Nanobody edits against a helix-turn-helix transcriptional regulator

The target was a helix-turn-helix transcriptional regulator from Bacillota.

Target sequence: MTTNNIKKLRIEIGLKRVELSELSKVPTRTIDDWENGRRKPRDVYQLYRIAKVLDASIEDLINFDEEN

Starting nanobody, numbered sequentially along the chain: QVQLQESGGGLVQPGGSLRLSCAASGFTSRHHGMSWVRQAPGEGREWVSSIMEYPGTTYYADSVKGRFTIARDNVKNTLYLLMDSLKSDDTAVYYCAKGRSPRGNLGLYKYWGQGTQVTVSS

Structure prediction before any mutation:
Amino acid sequence: MTTNNIKKLRIEIGLKRVELSELSKVPTRTIDDWENGRRKPRDVYQLYRIAKVLDASIEDLINFDEEN
Amino acid sequence: QVQLQESGGGLVQPGGSLRLSCAASGFTSRHHGMSWVRQAPGEGREWVSSIMEYPGTTYYADSVKGRFTIARDNVKNTLYLLMDSLKSDDTAVYYCAKGRSPRGNLGLYKYWGQGTQVTVSS
Repeated sequence: MTTNNIKKLRIEIGLKRVELSELSKVPTRTIDDWENGRRKPRDVYQLYRIAKVLDASIEDLINFDEEN
Repeated sequence: QVQLQESGGGLVQPGGSLRLSCAASGFTSRHHGMSWVRQAPGEGREWVSSIMEYPGTTYYADSVKGRFTIARDNVKNTLYLLMDSLKSDDTAVYYCAKGRSPRGNLGLYKYWGQGTQVTVSS
């Protein structure tokens, strides 16, 4: 289950997963785990670097309204 | 409010060089990439080059790679395109644009300049 918009935003700006990893300094496996919902993002600094590369806010990356 | 103004275009012989400038003003954020896009008469817009705001990585279209260099002066808030080994196929209006895509998704470029003409002719 996917609770974030990382993949959507990455594809929108034309980056491969490996490219986002290189630019953000976040391991490719971590990005893959977050994109496919295997793990939830735990490191706010890694998430922030991804947001900066994607030119987005953390709020754009995550779905607050998905929790009840 | 963002404003972009290009300059430095002109007439040059094949094999010549030009440096284009794009003065940026009105920014309230530094988190947007900047790009050059060109349009030849009667043609669609063609992405040329981009520089990301973070981490500063540069990208080039295959047609200009090795001949053009994109650079940014953050103190002057100015984007440059150094064009070397110019060919007649490089004749176009060159636009400066600001937006999120590092590789030419033109729909993501929110701010555009007025353009500067580059003509490569003997």

All structures and binding changes described here were computed, not measured.

Candidate 1, the p.Gly33Thr + p.Pro102Ile + p.Arg103Tyr variant, was predicted to bind more tightly than the start and became the best design so far. In CDR1, where glycine had no steady partner, Thr33 hydrogen-bonded to target Asp55 through both backbone and side chain. In CDR3, Ile102 extended proline's packing on target Ile13 to Gly14 and Leu15 and formed a backbone hydrogen bond with Ile13, plausibly using the amide hydrogen that proline lacks. Tyr103 rested against target Gly14 but lost arginine's salt bridge to Glu19. The combined result could not be credited to any single edit.

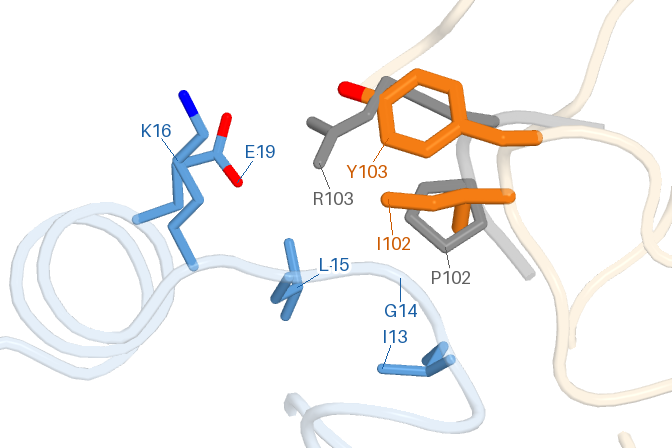
Binder edits p.Pro102Ile + p.Arg103Tyr are shown with old side chains in gray, new ones in orange, and target Ile13, Gly14, Leu15, Lys16 and Glu19 in blue. Only one of the repeated predictions is pictured each time, with dashes for its possible hydrogen bonds; some don't hold up in repeat predictions, and the text doesn't count them.

After p.Thr33Val, candidate 2 was predicted to bind more loosely and was set aside. Valine resembles threonine in shape but lacks the hydroxyl that had bonded to target Asp55. No reliable pose emerged, so the cause remained uncertain.

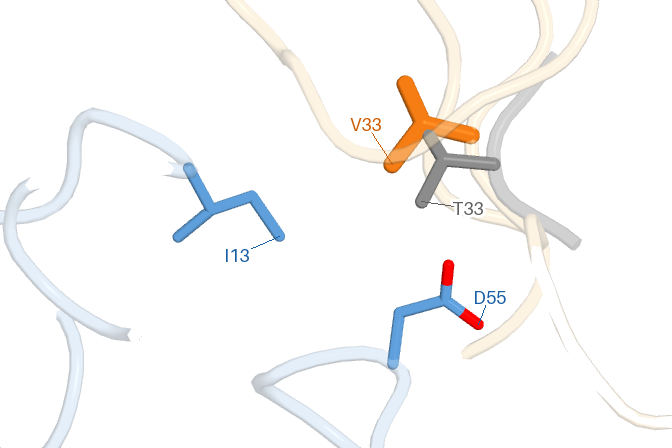
Binder edit p.Thr33Val is shown with target Ile13 and Asp55.

With p.Tyr103Arg, candidate 3 ranked above the best design so far in predicted binding and was carried forward. Tyrosine had only leaned on target Gly14, whereas the restored arginine hydrogen-bonded to that residue's backbone and paired with target Glu19. A long, positive side chain apparently suited this acidic spot, suggesting that candidate 1 had improved despite its tyrosine.

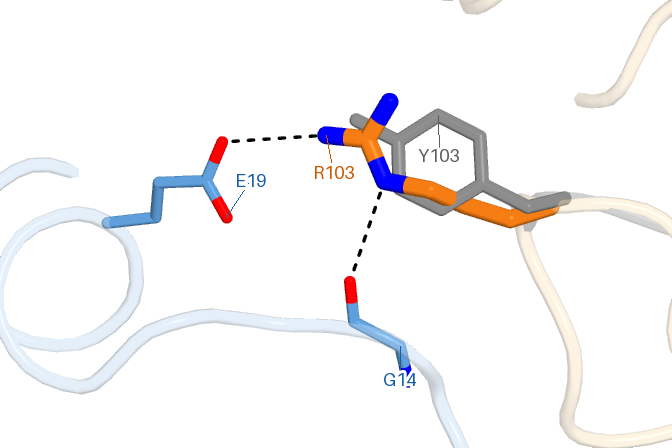
Binder edit p.Tyr103Arg is shown with target Gly14 and Glu19.

Once p.Tyr54Arg was introduced, candidate 4 was expected to bind far more loosely and was dropped. In CDR2, Tyr54 had lain against Lys52 and Val53 of a target helix. The variant could not be placed confidently, but losing the aromatic ring and bringing a positive charge near that lysine were both plausible costs.

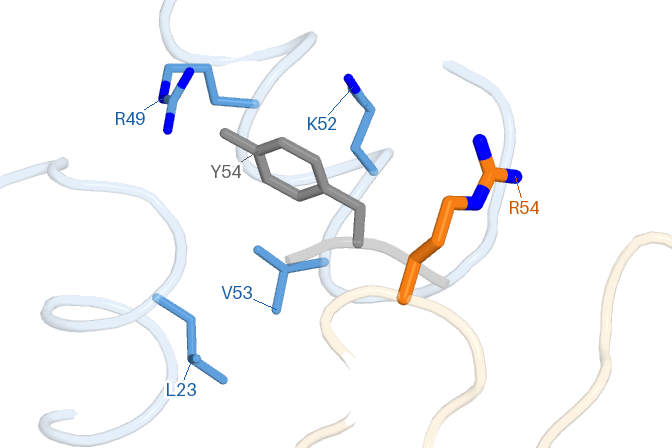
Binder edit p.Tyr54Arg is shown with target Leu23, Arg49, Lys52 and Val53.

Candidate 5, p.Thr57Leu, brought a large predicted impairment and was discarded. Thr57 in CDR2 had only grazed target Leu23. A larger hydrophobic side chain can deepen such a contact, but there may have been too little room here. No dependable structure was available to check this.

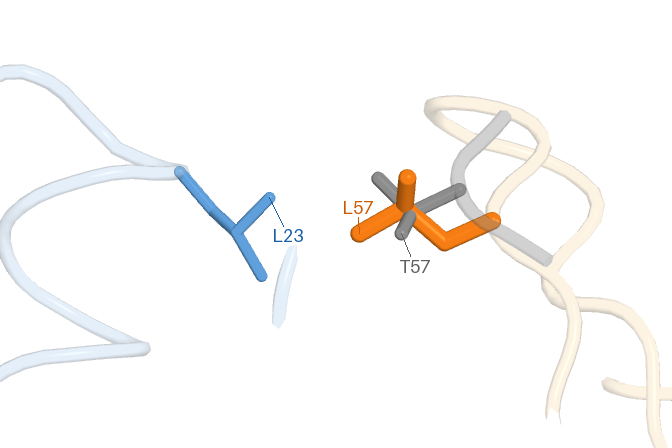
Binder edit p.Thr57Leu is shown with target Leu23.

Candidate 6, the p.Ser101His variant, was predicted to bind much less tightly than the best design so far and was not kept. Ser101 in CDR3 had made only glancing contact with target Glu12 and Ile13. The new pose was uncertain, though a bulky ring might have disturbed the binder's neighboring Arg100 and Ile102, both closely engaged with the target.

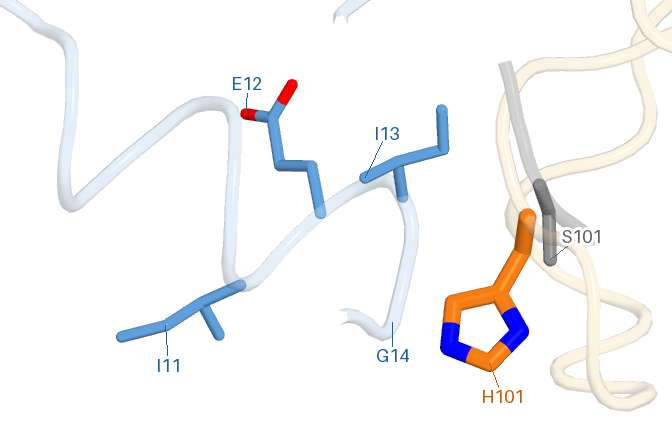
Binder edit p.Ser101His is shown with target Ile11, Glu12, Ile13 and Gly14.

After p.His31Pro, candidate 7 was predicted to bind more tightly and became the best design so far. Histidine and proline both merely brushed target Asp55. The contacts changed next door, where binder Arg30 gave up a salt bridge to target Asp60 and settled against Asp55, Ala56 and Ser57. Proline restricts the backbone, so it may have helped indirectly by shaping CDR1 to fit this target loop.

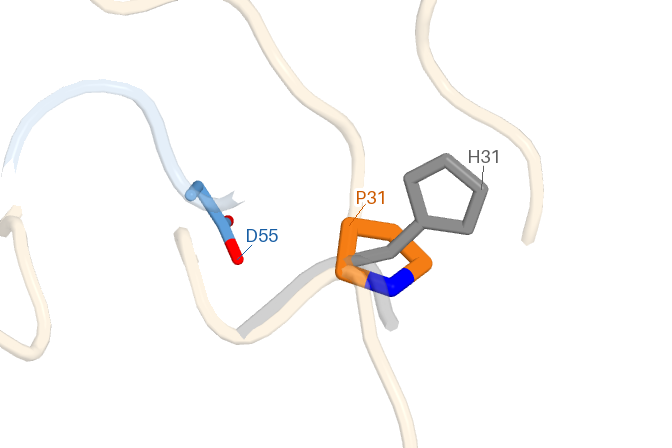
Binder edit p.His31Pro is shown with target Asp55.

With p.Arg30Leu + p.Tyr54Pro + p.Leu108Lys, candidate 8 ranked far below the best design so far in predicted binding and was dropped. The edits replaced the arginine lying along the target's Asp55 loop, the ring against target Lys52 and Val53, and a CDR3 leucine resting on target Glu12. Without a trustworthy pose, their effects could not be separated.

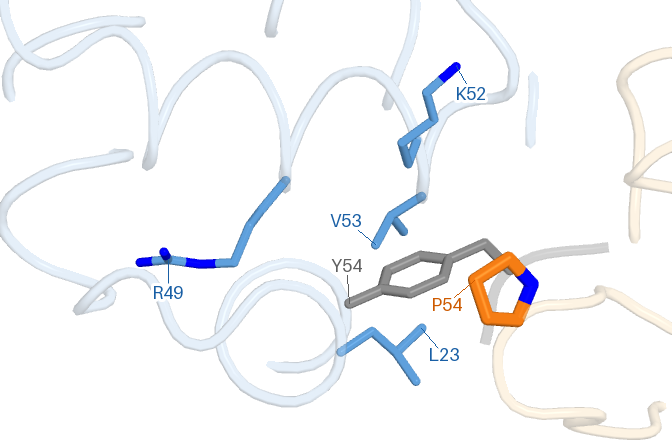
Binder edit p.Tyr54Pro is shown with target Leu23, Arg49, Lys52 and Val53.

Once p.Ser101Leu was made, candidate 9 was expected to bind far more loosely, so serine stayed. No convincing complex emerged. Leucine and histidine differ chemically but both exceed serine in size, which suggested limited space beside target Glu12 and Ile13.

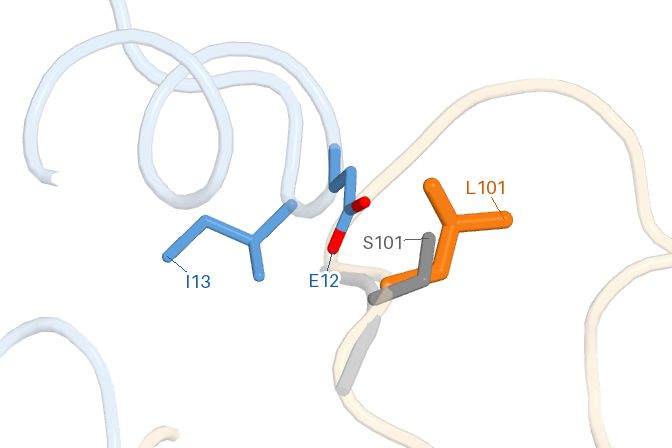
Binder edit p.Ser101Leu is shown with target Glu12 and Ile13.

Candidate 10, p.Arg30Ser + p.Pro55Ser + p.Ile102Leu, was a predicted impairment and was set aside. Binder Ser30 scarcely reached the target's Asp55 loop, and binder Ser55 kept only a trace of proline's contact with target Leu23. Leu102 preserved the backbone bond to target Ile13 and the packing on Ile13 and Leu15, but lost Gly14. Packing thinned at every edited site, so any of them could have contributed.

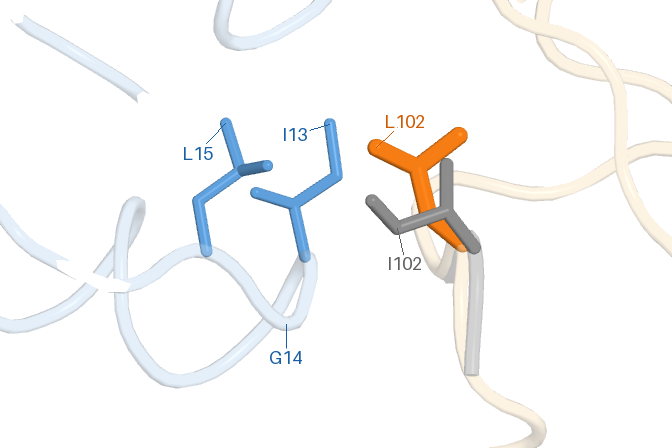
Binder edit p.Ile102Leu is shown with target Ile13, Gly14 and Leu15.

Candidate 11, the p.Thr33His variant, was computed to bind much less tightly than the best design so far and was discarded. Histidine kept the backbone bond to target Asp55, pressed against Ile13 and Asp55, and hydrogen-bonded to the Val53 backbone. However, threonine's side-chain bond disappeared, and binder Arg30 lost its packing along the target loop. Accommodating the ring may have cost CDR1 more than the new contacts repaid.

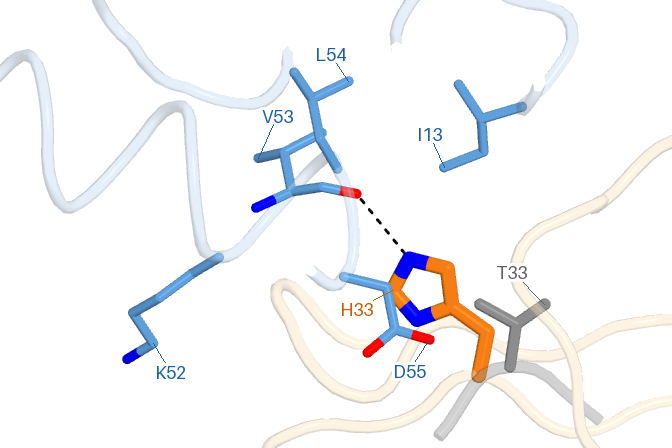
Binder edit p.Thr33His is shown with target Ile13, Lys52, Val53, Leu54 and Asp55.

After p.Arg30Ile, candidate 12 was predicted to bind more loosely and was not kept. Isoleucine still met target Ala56 and Ser57 but no longer Asp55. Arginine's reach, and perhaps its positive charge, seemed better suited to this acidic stretch.

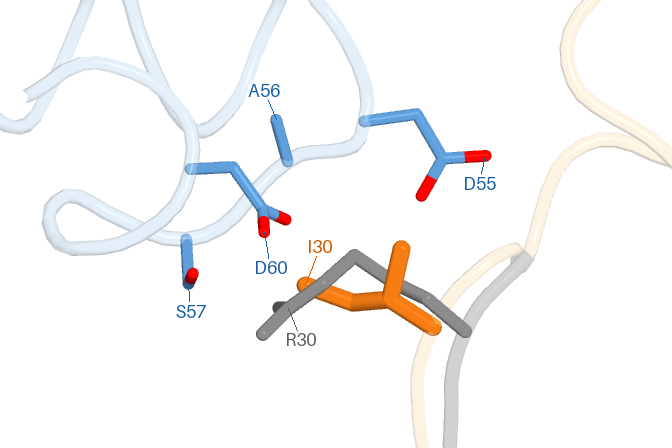
Binder edit p.Arg30Ile is shown with target Asp55, Ala56, Ser57 and Asp60.

With p.Arg30Lys + p.Thr57Ile + p.Arg100Lys, candidate 13 ranked far below the best design so far in predicted binding and was dropped. Binder Arg100 had formed a salt bridge with target Glu12 and hydrogen bonds to the backbones of Leu9, Leu54 and Asp55. Lysine keeps the charge but lacks the broad, flat group that supports such a network. That was only one possible cause, since no reliable pose emerged and two other positions changed too.

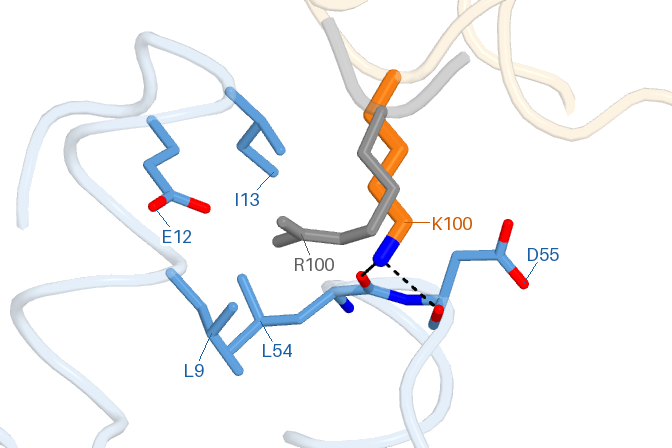
Binder edit p.Arg100Lys is shown with target Leu9, Glu12, Ile13, Leu54 and Asp55.

Once p.Thr57Ala was introduced, candidate 14 was expected to bind about as before, and the best design so far stood. Alanine skimmed target Leu23 just as threonine had. Taken with the leucine result, this suggested that small size mattered more here than the hydroxyl.

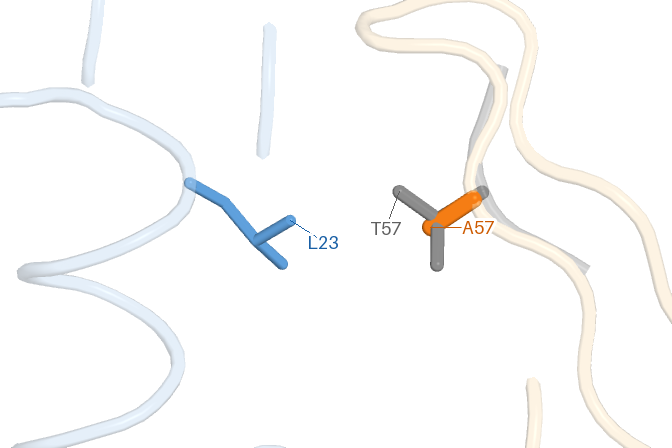
Binder edit p.Thr57Ala is shown with target Leu23.

Candidate 15, p.Ser101Phe, brought a large predicted impairment and was discarded. Like histidine and leucine, phenylalanine yielded no dependable pose. Serine's light contact with target Glu12 and Ile13 apparently did not mean there was space to fill.

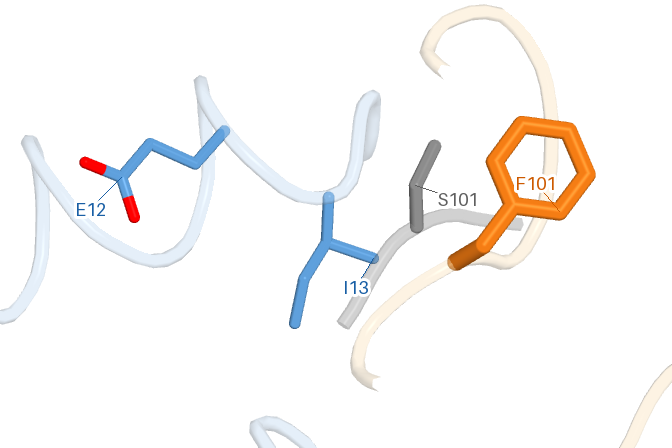
Binder edit p.Ser101Phe is shown with target Glu12 and Ile13.

Candidate 16, the p.Arg30Ile + p.Thr33Pro + p.Pro55Tyr variant, was predicted to bind far less tightly than the best design so far and was dropped. Binder Ile30 made no lasting contact. Pro33, with neither an amide hydrogen nor a hydroxyl, touched target Ile13 but lost the bonds to Asp55. Binder Tyr55 bonded to the target Leu23 backbone and reached Val53, while binder Met52 and Arg100 lost packing. The damage seemed spread across all three binding loops.

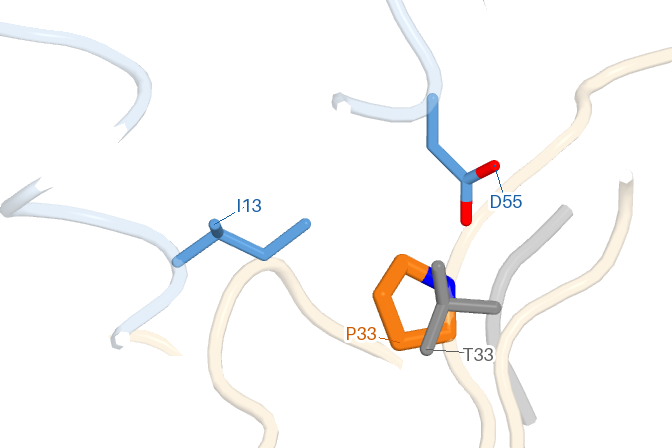
Binder edit p.Thr33Pro is shown with target Ile13 and Asp55.

After p.Pro55Trp, candidate 17 was predicted to bind much more loosely and was set aside. Tryptophan extended proline's contact with target Leu23 to Lys52 and Val53. Meanwhile, binder Arg30 lost target Ala56 and Ser57, and binder Thr33 lost its backbone bond to target Asp55. The large CDR2 ring may have shifted the nanobody enough to loosen CDR1.

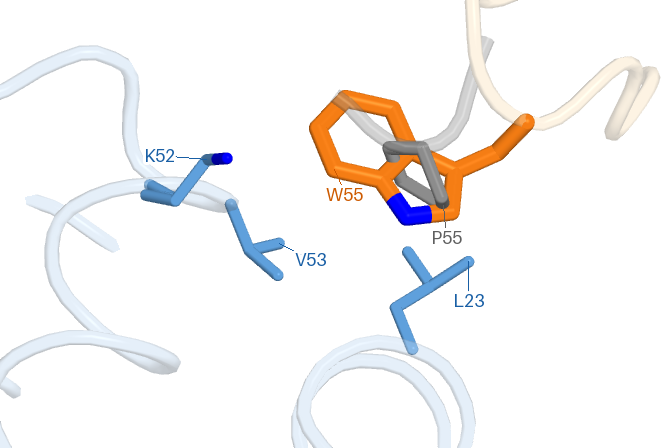
Binder edit p.Pro55Trp is shown with target Leu23, Lys52 and Val53.

With p.Tyr54Phe + p.Tyr59Arg + p.Leu108Gly, candidate 18 ranked far below the best design so far in predicted binding and was not kept. Phe54 preserved the packing on target Lys52 and Val53, and Arg59 replaced faint contacts with a salt bridge to target Glu19. However, Gly108 lost touch with target Glu12, binder Arg100 lost its bonds to target Glu12 and Leu9, and binder Ile102 left target Gly14. Leu108 may have braced CDR3, although no candidate tested that alone.

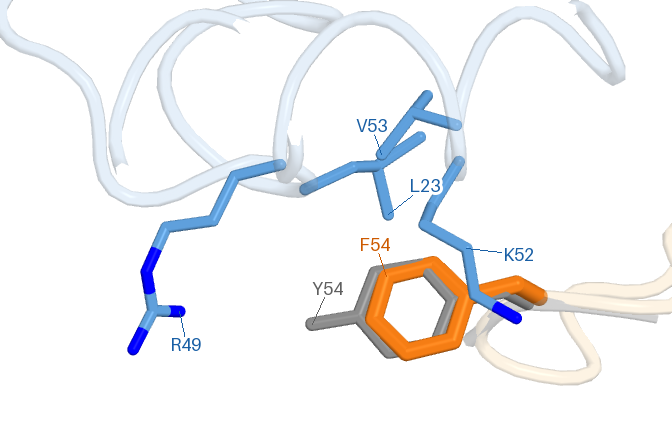
Binder edit p.Tyr54Phe is shown with target Leu23, Arg49, Lys52 and Val53.

Once p.Thr33Val was made again, now alongside binder Pro31 and Arg103, candidate 19 was expected to bind about as well as the best design so far, which was retained. Valine kept the backbone bond to target Asp55 and replaced the hydroxyl's bond with packing. The contrast with candidate 2 suggested that the hydroxyl's value depended on its surroundings, though uncertainty in the predictions could also explain it.

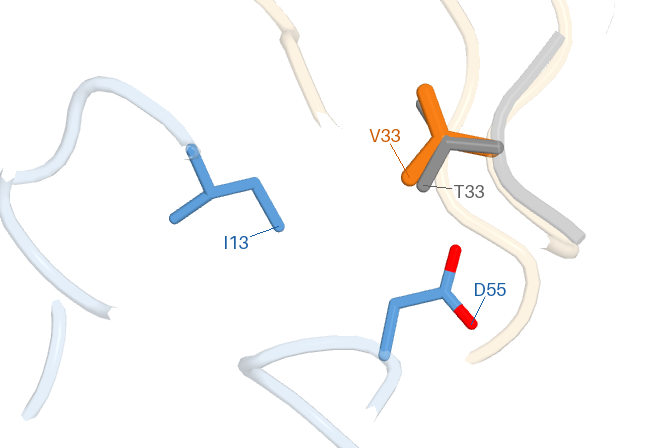
Binder edit p.Thr33Val is shown with target Ile13 and Asp55.

The best design overall was candidate 7, which differed from the start by p.His31Pro + p.Gly33Thr + p.Pro102Ile. It ranked far above the start in predicted binding, and its interface was modelled with moderate confidence.

Final sequence: QVQLQESGGGLVQPGGSLRLSCAASGFTSRPHTMSWVRQAPGEGREWVSSIMEYPGTTYYADSVKGRFTIARDNVKNTLYLLMDSLKSDDTAVYYCAKGRSIRGNLGLYKYWGQGTQVTVSS

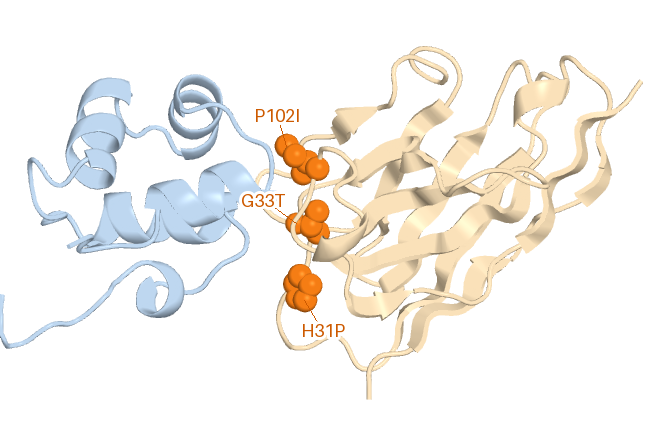
The whole final complex is shown with the target in pale blue, the binder in pale orange, and side chains that differ from the start as orange spheres.

The predictions favored a binder that held the target's Asp55 loop with CDR1, using a long arginine at 30, proline at 31, and a compact residue at 33 able to hydrogen-bond through its backbone. Threonine served there, as did valine in the final background. In CDR3, they favored Arg100 linking target Glu12 to nearby backbone, Ile102 along target Ile13 to Leu15, Arg103 paired with target Glu19, and probably Leu108 as support. In CDR2, they favored an aromatic ring at 54 against target Lys52 and Val53, with binder Met52 and Pro55 against target Leu23. They argued against bulky side chains at binder positions 33, 55, 57 and 101, and against gaining local contacts at the expense of the hold on target Asp55 or Glu12.